Changing a nanobody against ThiamineS protein

The target is ThiamineS protein: MEVVCKLYGPPREAVGEKRVRYDVETGATVEDVLETAIETHPALEESLYADDGTLRESIGVLTNRTNISQREGLATPVEEGDELLITPPIHGG

The starting nanobody, numbered sequentially along its chain, is: DVQLVESGGGLVQPGGSLRLSCAASESLSRLPRMAWYRQGPGEQRELVAVIISDGTATYADSVKGRFTISRDNAKNMVYLLMSNLRPEDTAVYYCNRVDAYPWGQGTQVTVSS

Folding the sequences together gives this model.
């Protein structure tokens, strides 16, 4: 299945594109999409993960406009046609 | 769904050692970032150690030099070897994917003289 990532800030700079499509297996999680993206763009890893191996606090990940921290985190499931937003925290508005 | 079951906790004297085990229901090759967390009495849950798929490990400052995280992909196991245990290491220890929910039941470690 195909998932679209929208990238801003350091993740966007690491990839060089704002929107990228990744093909992942059915039943994939947000973590699986991020790993596929890193396989394609190795420089992305440092922009997403801190030195301790955890997701950087300076990076937000949203599925369908909901921050994964409000769901299962990196274990949050993704579905065909879903859009992941990977961005520094945006000032609420 | 990935299920993770912690075991190996118990009562130990200060200066003692324990090895915690985490059995995964899926291949660890699909779990690139695994961690141990702990929650002591009245405290918030804290990150103890992380191991990533290439074998790189990181540790909280409070446990560096005393704890070792490892993974055995053939057995689908993640371990935490705890040495030179102190009373402040008393906690429920949890194994999970990094930044993922929900959490399992954990395994109790009690360090008491």
């Amino acid at each position: 299945m195909e998932v679209v990532c929208k990238l801003y800030g350091p993740p966007r700079e690491a990839v060089g594109e704002k929107r990228v499509r990744y093909d992942v297996e059915t039943g994939a999680t947000v973590e699986d999409v991020l790993e596929t993206a890193i396989e394609t763009h190795p420089a992305l890893e440092e922009s997403l993960y801190a030195d301790d191996g955890t997701l950087r606090e300076s990076i937000g990940v949203l599925t369908n406009r909901t921050n994964i921290s409000q769901r299962e985190g990196l274990a949050t499931p993704v579905e065909e046609g879903d859009e992941l937003l990977i961005t520094p925290p945006i000032h609420g508005g | 769904d990935v299920q993770l079951v912690e075991s190996g906790g118990g009562l130990v004297q200060p200066g003692g050692s324990l090895r915690l085990s985490c059995a995964a229901s899926e291949s660890l090759s699909r779990l690139p970032r695994m961690a141990w967390y702990r929650q002591g009495p009245g405290e918030q849950r804290e990150l103890v150690a992380v191991i990533i798929s290439d074998g790189t490990a990181t540790y909280a400052d409070s446990v560096k030099g005393r704890f070792t995280i490892s993974r055995d992909n053939a057995k689908n196991m993640v371990y935490l070897l705890m040495s030179n245990l102190r009373p402040e290491d008393t906690a429920v220890y949890y194994c999970n994917r990094v930044d993922a929910y929900p959490w399992g039941q954990g395994t109790q470690v009690t360090v008491s003289s």

All structures and binding outcomes here are computed predictions, and none has been measured.

Variant 1. Q: Binder R33, in CDR1, forms salt bridges with target E35 and E45 and rests against Y49, while binder V98, in CDR3, touches target T54. What would you expect from R33V with V98T? A: Expect much weaker binding, so the starting design stays the baseline. No reliable bound arrangement emerges. Losing the salt bridges is a plausible cause, but the two changes cannot be judged separately.

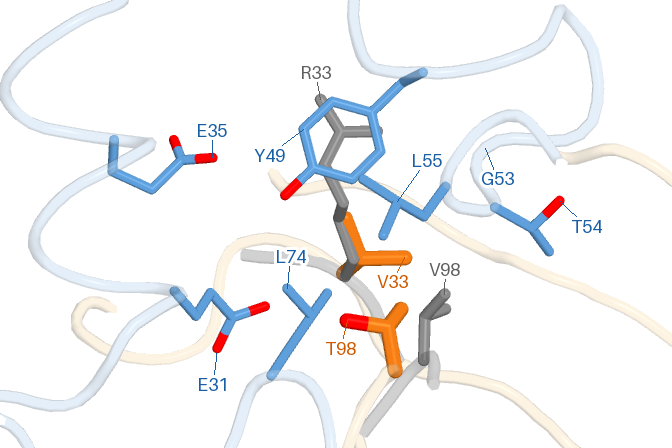
R33V and V98T are laid onto the baseline pose, with old side chains gray, new ones orange and target residues, including E35, Y49 and T54, blue. Here and below, any dashes link polar atoms that lie close in one sampled model; only those that persist from model to model count as bonds in the text.

Variant 2. Q: Binder V50, in CDR2, only grazes target D52, G53 and T54. Would you keep V50P or drop it? A: Drop it; predicted binding suffers. The proline sits against D52, but binder T58 loses its hydrogen bond to that residue's backbone. Proline's rigid ring may distort CDR2.

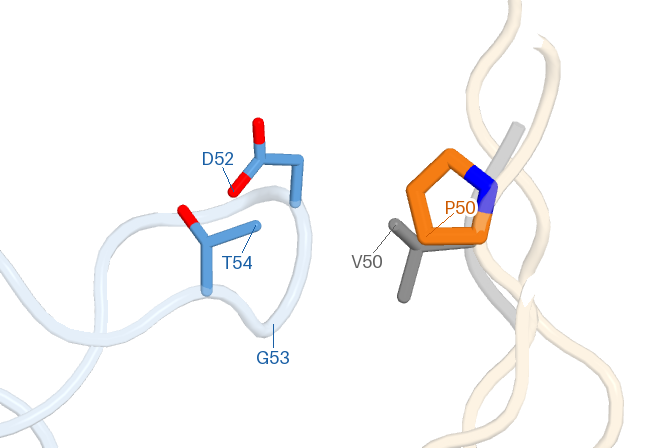
V50P is shown beside target D52, G53 and T54.

Variant 3. Q: Binder Y101, in CDR3, lies against target E72, and their backbones share a hydrogen bond. Is Y101G going to bind worse? A: Yes, far worse in the prediction. The binder has no convincing placement. Glycine can still make backbone bonds, so the likelier problem is the missing ring or a floppier loop.

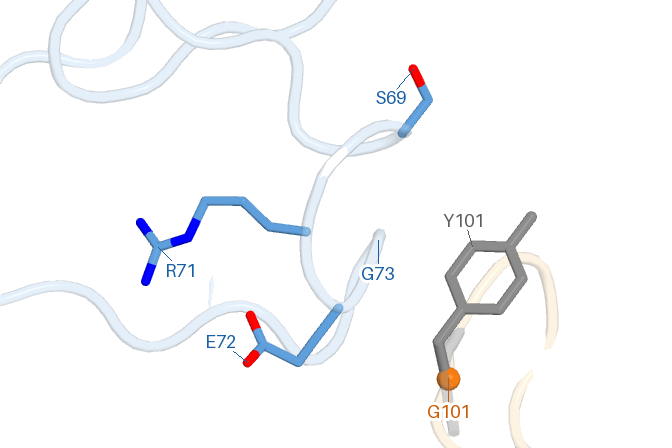
Y101G appears with target S69, R71, E72 and G73.

Variant 4. Q: Binder R33 pairs with target E35 and E45, while binder A100, in CDR3, just brushes target E72, L74 and A75. Where does R33V with A100Y land relative to the baseline? A: Far below it in predicted binding, with no dependable complex. Sharing R33V with variant 1 casts suspicion on the lost arginine, though the bulky tyrosine could also interfere.

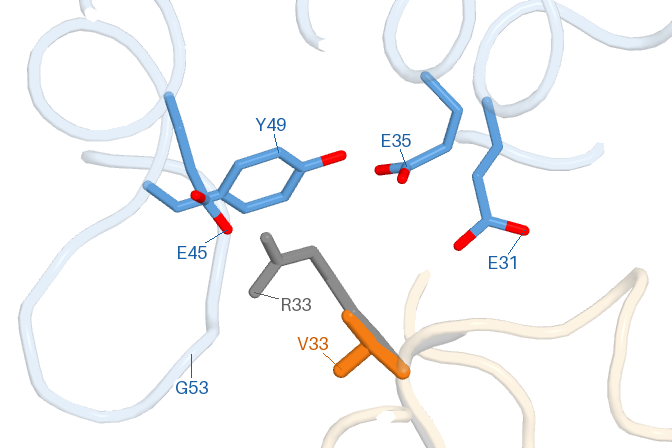
R33V is overlaid on the baseline pose near target E35, E45 and Y49.

Variant 5. Q: Binder R97, in CDR3, makes a salt bridge with target E31, hydrogen-bonds to T29 and touches A75. Is R97F deleterious to binding? A: Yes, it is predicted to be severely deleterious. How the binder would sit is uncertain. Phenylalanine offers neither a charge nor a side-chain hydrogen bond, which probably explains the loss.

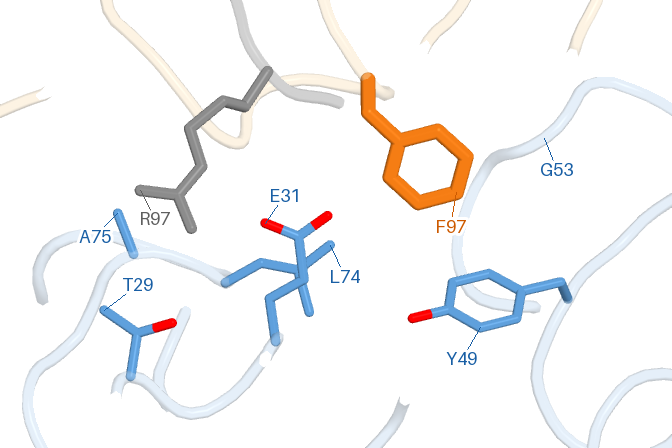
R97F is shown with target residues including T29, E31 and A75.

Variant 6. Q: What would you expect from R97E, which reverses the binder's charge beside target T29, E31 and A75? A: Expect far weaker binding. No trustworthy pose is found. The glutamate would likely repel E31, which the arginine attracts.

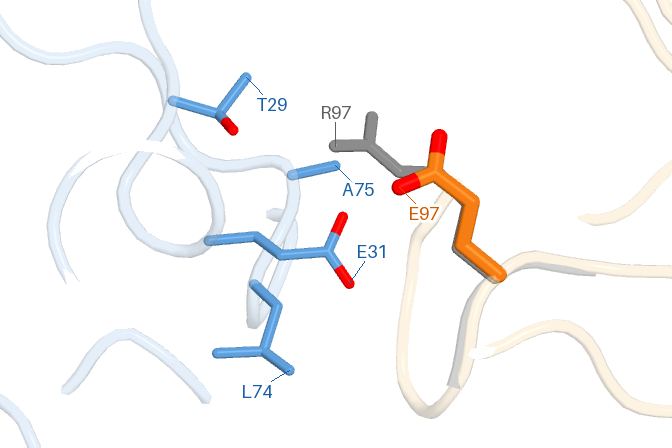
R97E is laid onto the baseline pose beside target T29, E31, L74 and A75.

Variant 7. Q: Binder T58, in CDR2, touches target D52 and hydrogen-bonds to its backbone, while binder Y101 leans on target E72. Would you keep T58I with Y101F or drop it? A: Keep it; predicted binding improves, and both changes enter the baseline. I58 touches D52 without the hydrogen bond. F101 retains the packing and backbone bond with E72 and also reaches target G73. Elsewhere, binder R30 gains a salt bridge with target D32, framework L47 meets target D52, and binder D99 settles against target L55. Closer packing may underlie the gain, but neither change can take the credit alone.

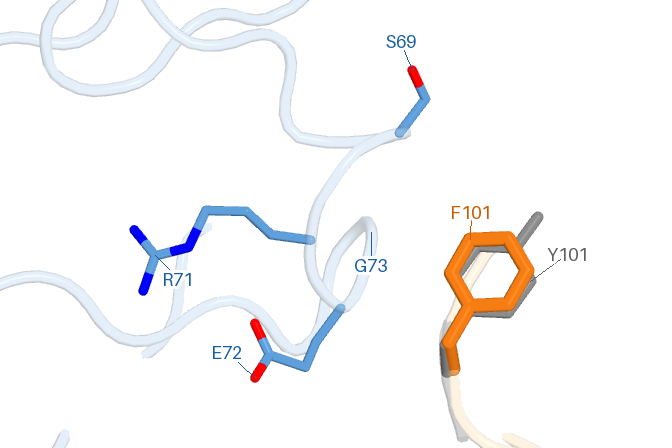
Y101F is shown near target S69, R71, E72 and G73.

Variant 8. Q: Binder D99, in CDR3, touches target L55 and L74, hydrogen-bonds to the L55 backbone and pairs its own backbone with that of L74. Is D99N going to bind worse? A: No, it is predicted to bind better, and N99 joins the baseline. Asparagine makes the same contacts, while the salt bridge from binder R30 to target D32 disappears, so the contacts do not explain the gain. A neutral amide may be easier to bury beside leucines than a charged carboxylate.

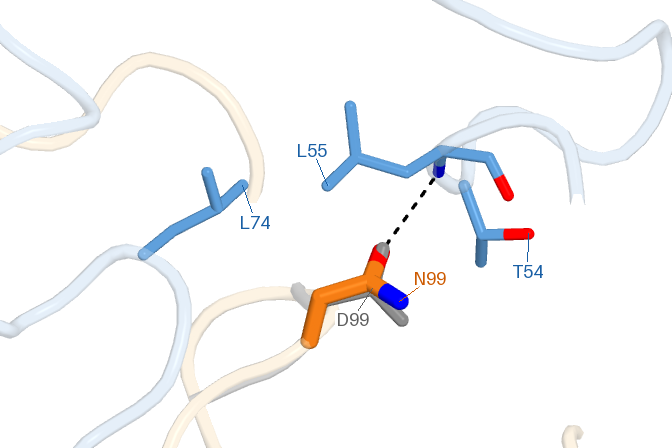
D99N appears beside target T54, L55 and L74.

Variant 9. Q: Binder R33 now pairs with target E45, rests on Y49 and hydrogen-bonds to the G53 backbone, while binder I58 touches target D52. Where does R33H with I58R land relative to the baseline? A: Far below it, by prediction. The bound arrangement is unresolved. Histidine, shorter and mostly neutral, probably cannot replace the arginine's contacts, although I58R may contribute too.

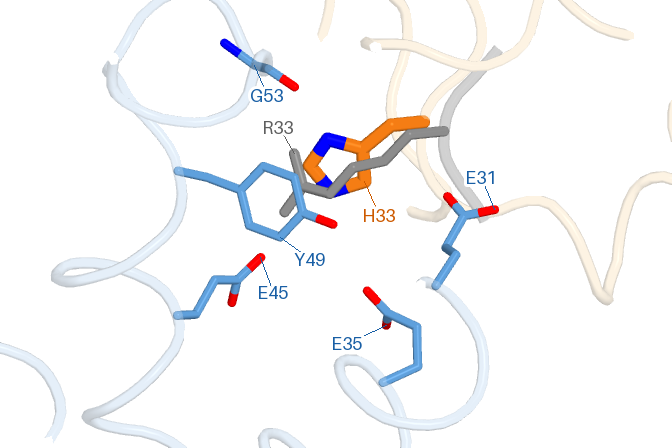
R33H is shown with target residues including E45, Y49 and G53.

Variant 10. Q: Binder N99 bonds to the backbones of target L55 and L74, and binder F101 lies against target E72. Is N99Y with F101T deleterious? A: Yes, modelled binding falls sharply, and no credible complex forms. Tyrosine may crowd the leucines, and threonine removes the ring at 101. Either or both could be responsible.

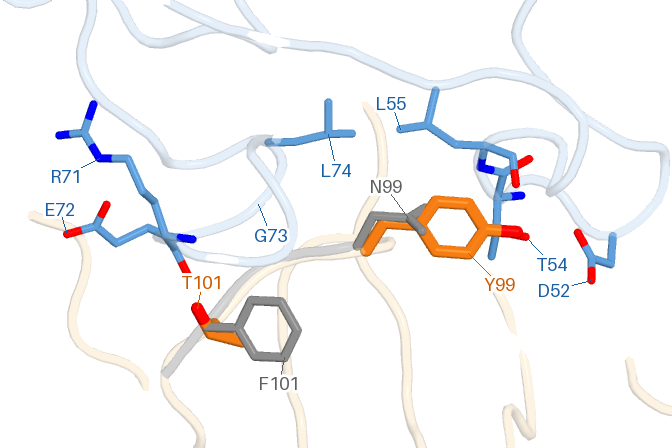
N99Y and F101T are overlaid on the baseline pose near target L55, E72 and L74.

Variant 11. Q: Binder N99 nestles against target L55 and L74. What would you expect from N99R? A: Expect much weaker binding. The binder cannot be placed reliably. Although the target site is rich in acids, this spot offers leucines and backbone, which probably suit a long, charged side chain poorly.

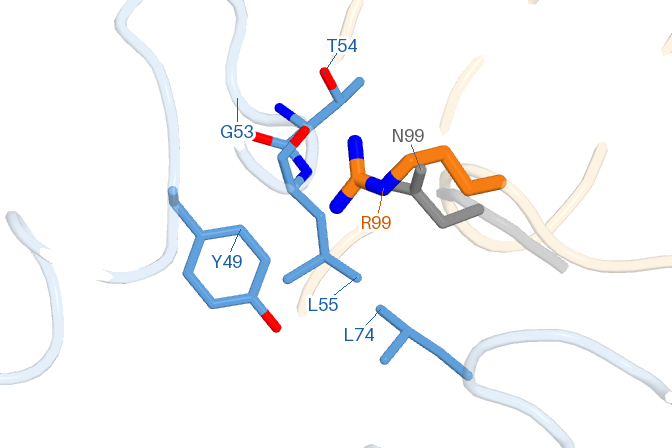
N99R is laid onto the baseline pose near target T54, L55 and L74.

Variant 12. Q: Binder N99 uses both its side chain and its backbone to engage target L55 and L74. Would you keep N99G or drop it? A: Drop it; computed binding suffers badly. The backbone bond with L74 survives, but the bond to L55 and the packing against both leucines vanish. This suggests that the side chain itself matters.

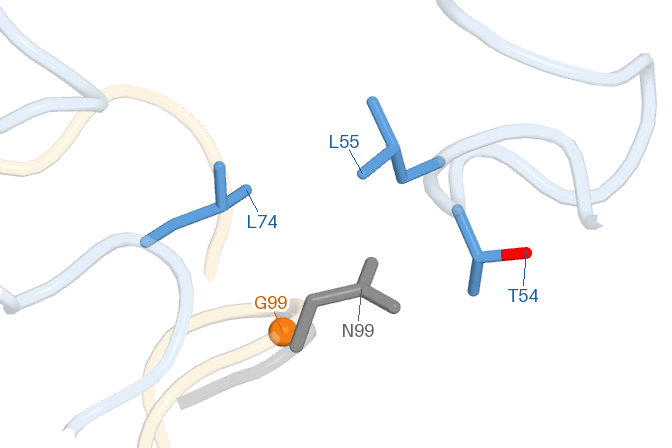
N99G is shown beside target T54, L55 and L74.

Variant 13. Q: Binder R97 still contacts target T29, E31 and A75. Is R97H going to bind worse? A: Yes, it is predicted to bind far worse, with no well-defined pose. Histidine can form hydrogen bonds, but likely lacks the reach and steady positive charge needed here.

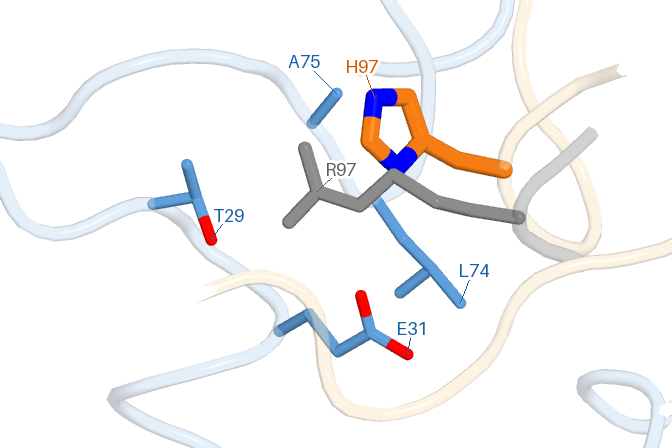
R97H appears with target T29, E31, L74 and A75.

Variant 14. Q: Binder R33 engages target E45, Y49 and G53. Where does R33G land relative to the baseline? A: Far below it in modelled binding. No dependable placement emerges. Here position 33 changes alone, supporting the inference that the arginine's charge and reach help anchor the binder.

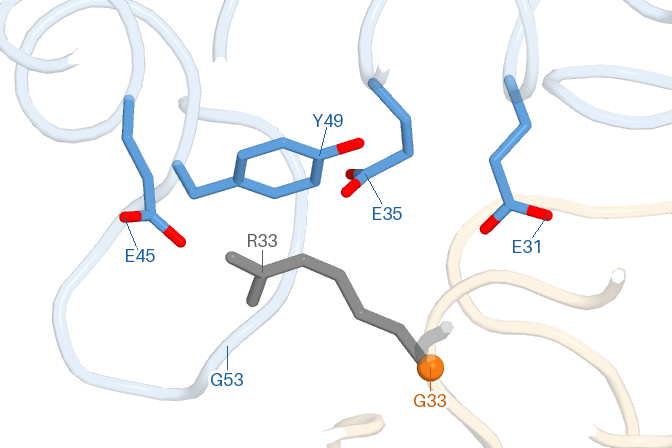
R33G is overlaid on the baseline pose near target E45, Y49 and G53.

Variant 15. Q: Binder I58 touches target D52, and binder F101 has packing and a backbone bond with target E72. Is I58V with F101G deleterious? A: Yes, strongly so in the prediction. V58 still touches D52, whereas G101 loses the backbone bond and scarcely reaches E72. Given variant 3, the glycine is the likelier cause, though I58V is not tested alone.

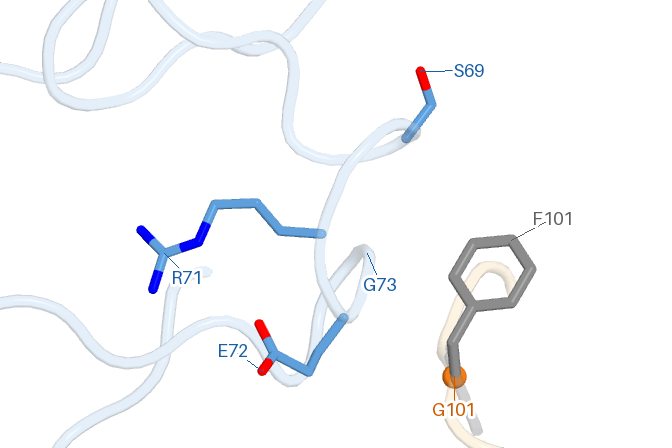
F101G is shown near target S69, R71, E72 and G73.

Variant 16. Q: Binder R97 contacts target T29, E31 and A75, while binder F101 rests on target E72. What would you expect from R97K with F101Y? A: Expect weaker binding, so the baseline stands. Lysine preserves the E31 salt bridge but loses T29 and A75, while Y101 keeps the contacts with E72. Charge alone may be insufficient at 97, but the restored tyrosine hydroxyl could also play a part.

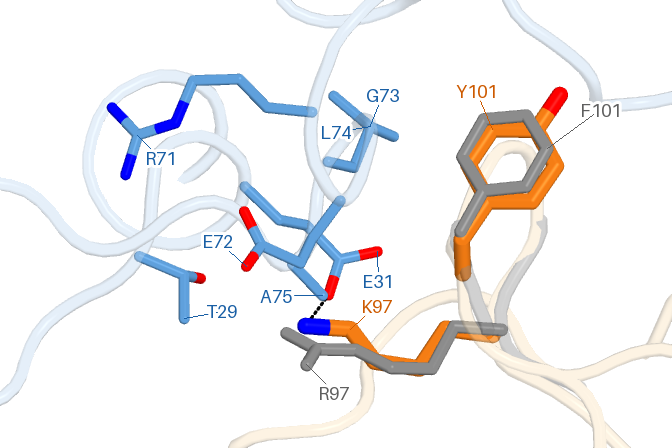
R97K and F101Y appear with target residues including T29, E31, E72 and A75.

The best design carries T58I, Y101F and D99N, has a confidently modelled interface and is predicted to bind far better than the start. Its sequence is: DVQLVESGGGLVQPGGSLRLSCAASESLSRLPRMAWYRQGPGEQRELVAVIISDGTAIYADSVKGRFTISRDNAKNMVYLLMSNLRPEDTAVYYCNRVNAFPWGQGTQVTVSS

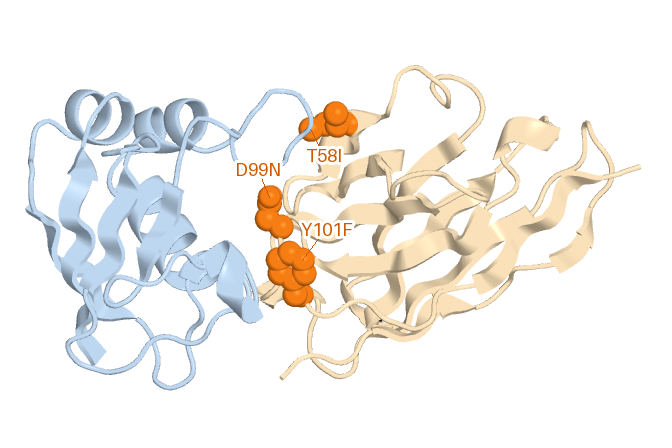
The whole final complex shows the target in pale blue and the binder in pale orange, with the side chains changed by T58I, D99N and Y101F as orange spheres.

What does this target want from a binder? The predictions favor arginine at binder positions 33 and 97, where it combines charge, hydrogen bonding and packing. R33 meets target E45, Y49 and G53, and R97 meets target E31, T29 and A75. At binder 99 they favor asparagine, a compact, neutral side chain that bonds to the target's L55 backbone and fits against L55 and L74. At binder 101 they favor an aromatic ring against target E72, with the best result coming from phenylalanine together with isoleucine at 58, beside target D52. Binder P32, L47 and V98 supply further packing.

The predictions argue against replacing either arginine, putting proline at 50 or putting arginine at 99. They also disfavor glycine at 99 or 101, where the side chains appear to matter even though both residues bond to the target through their backbones.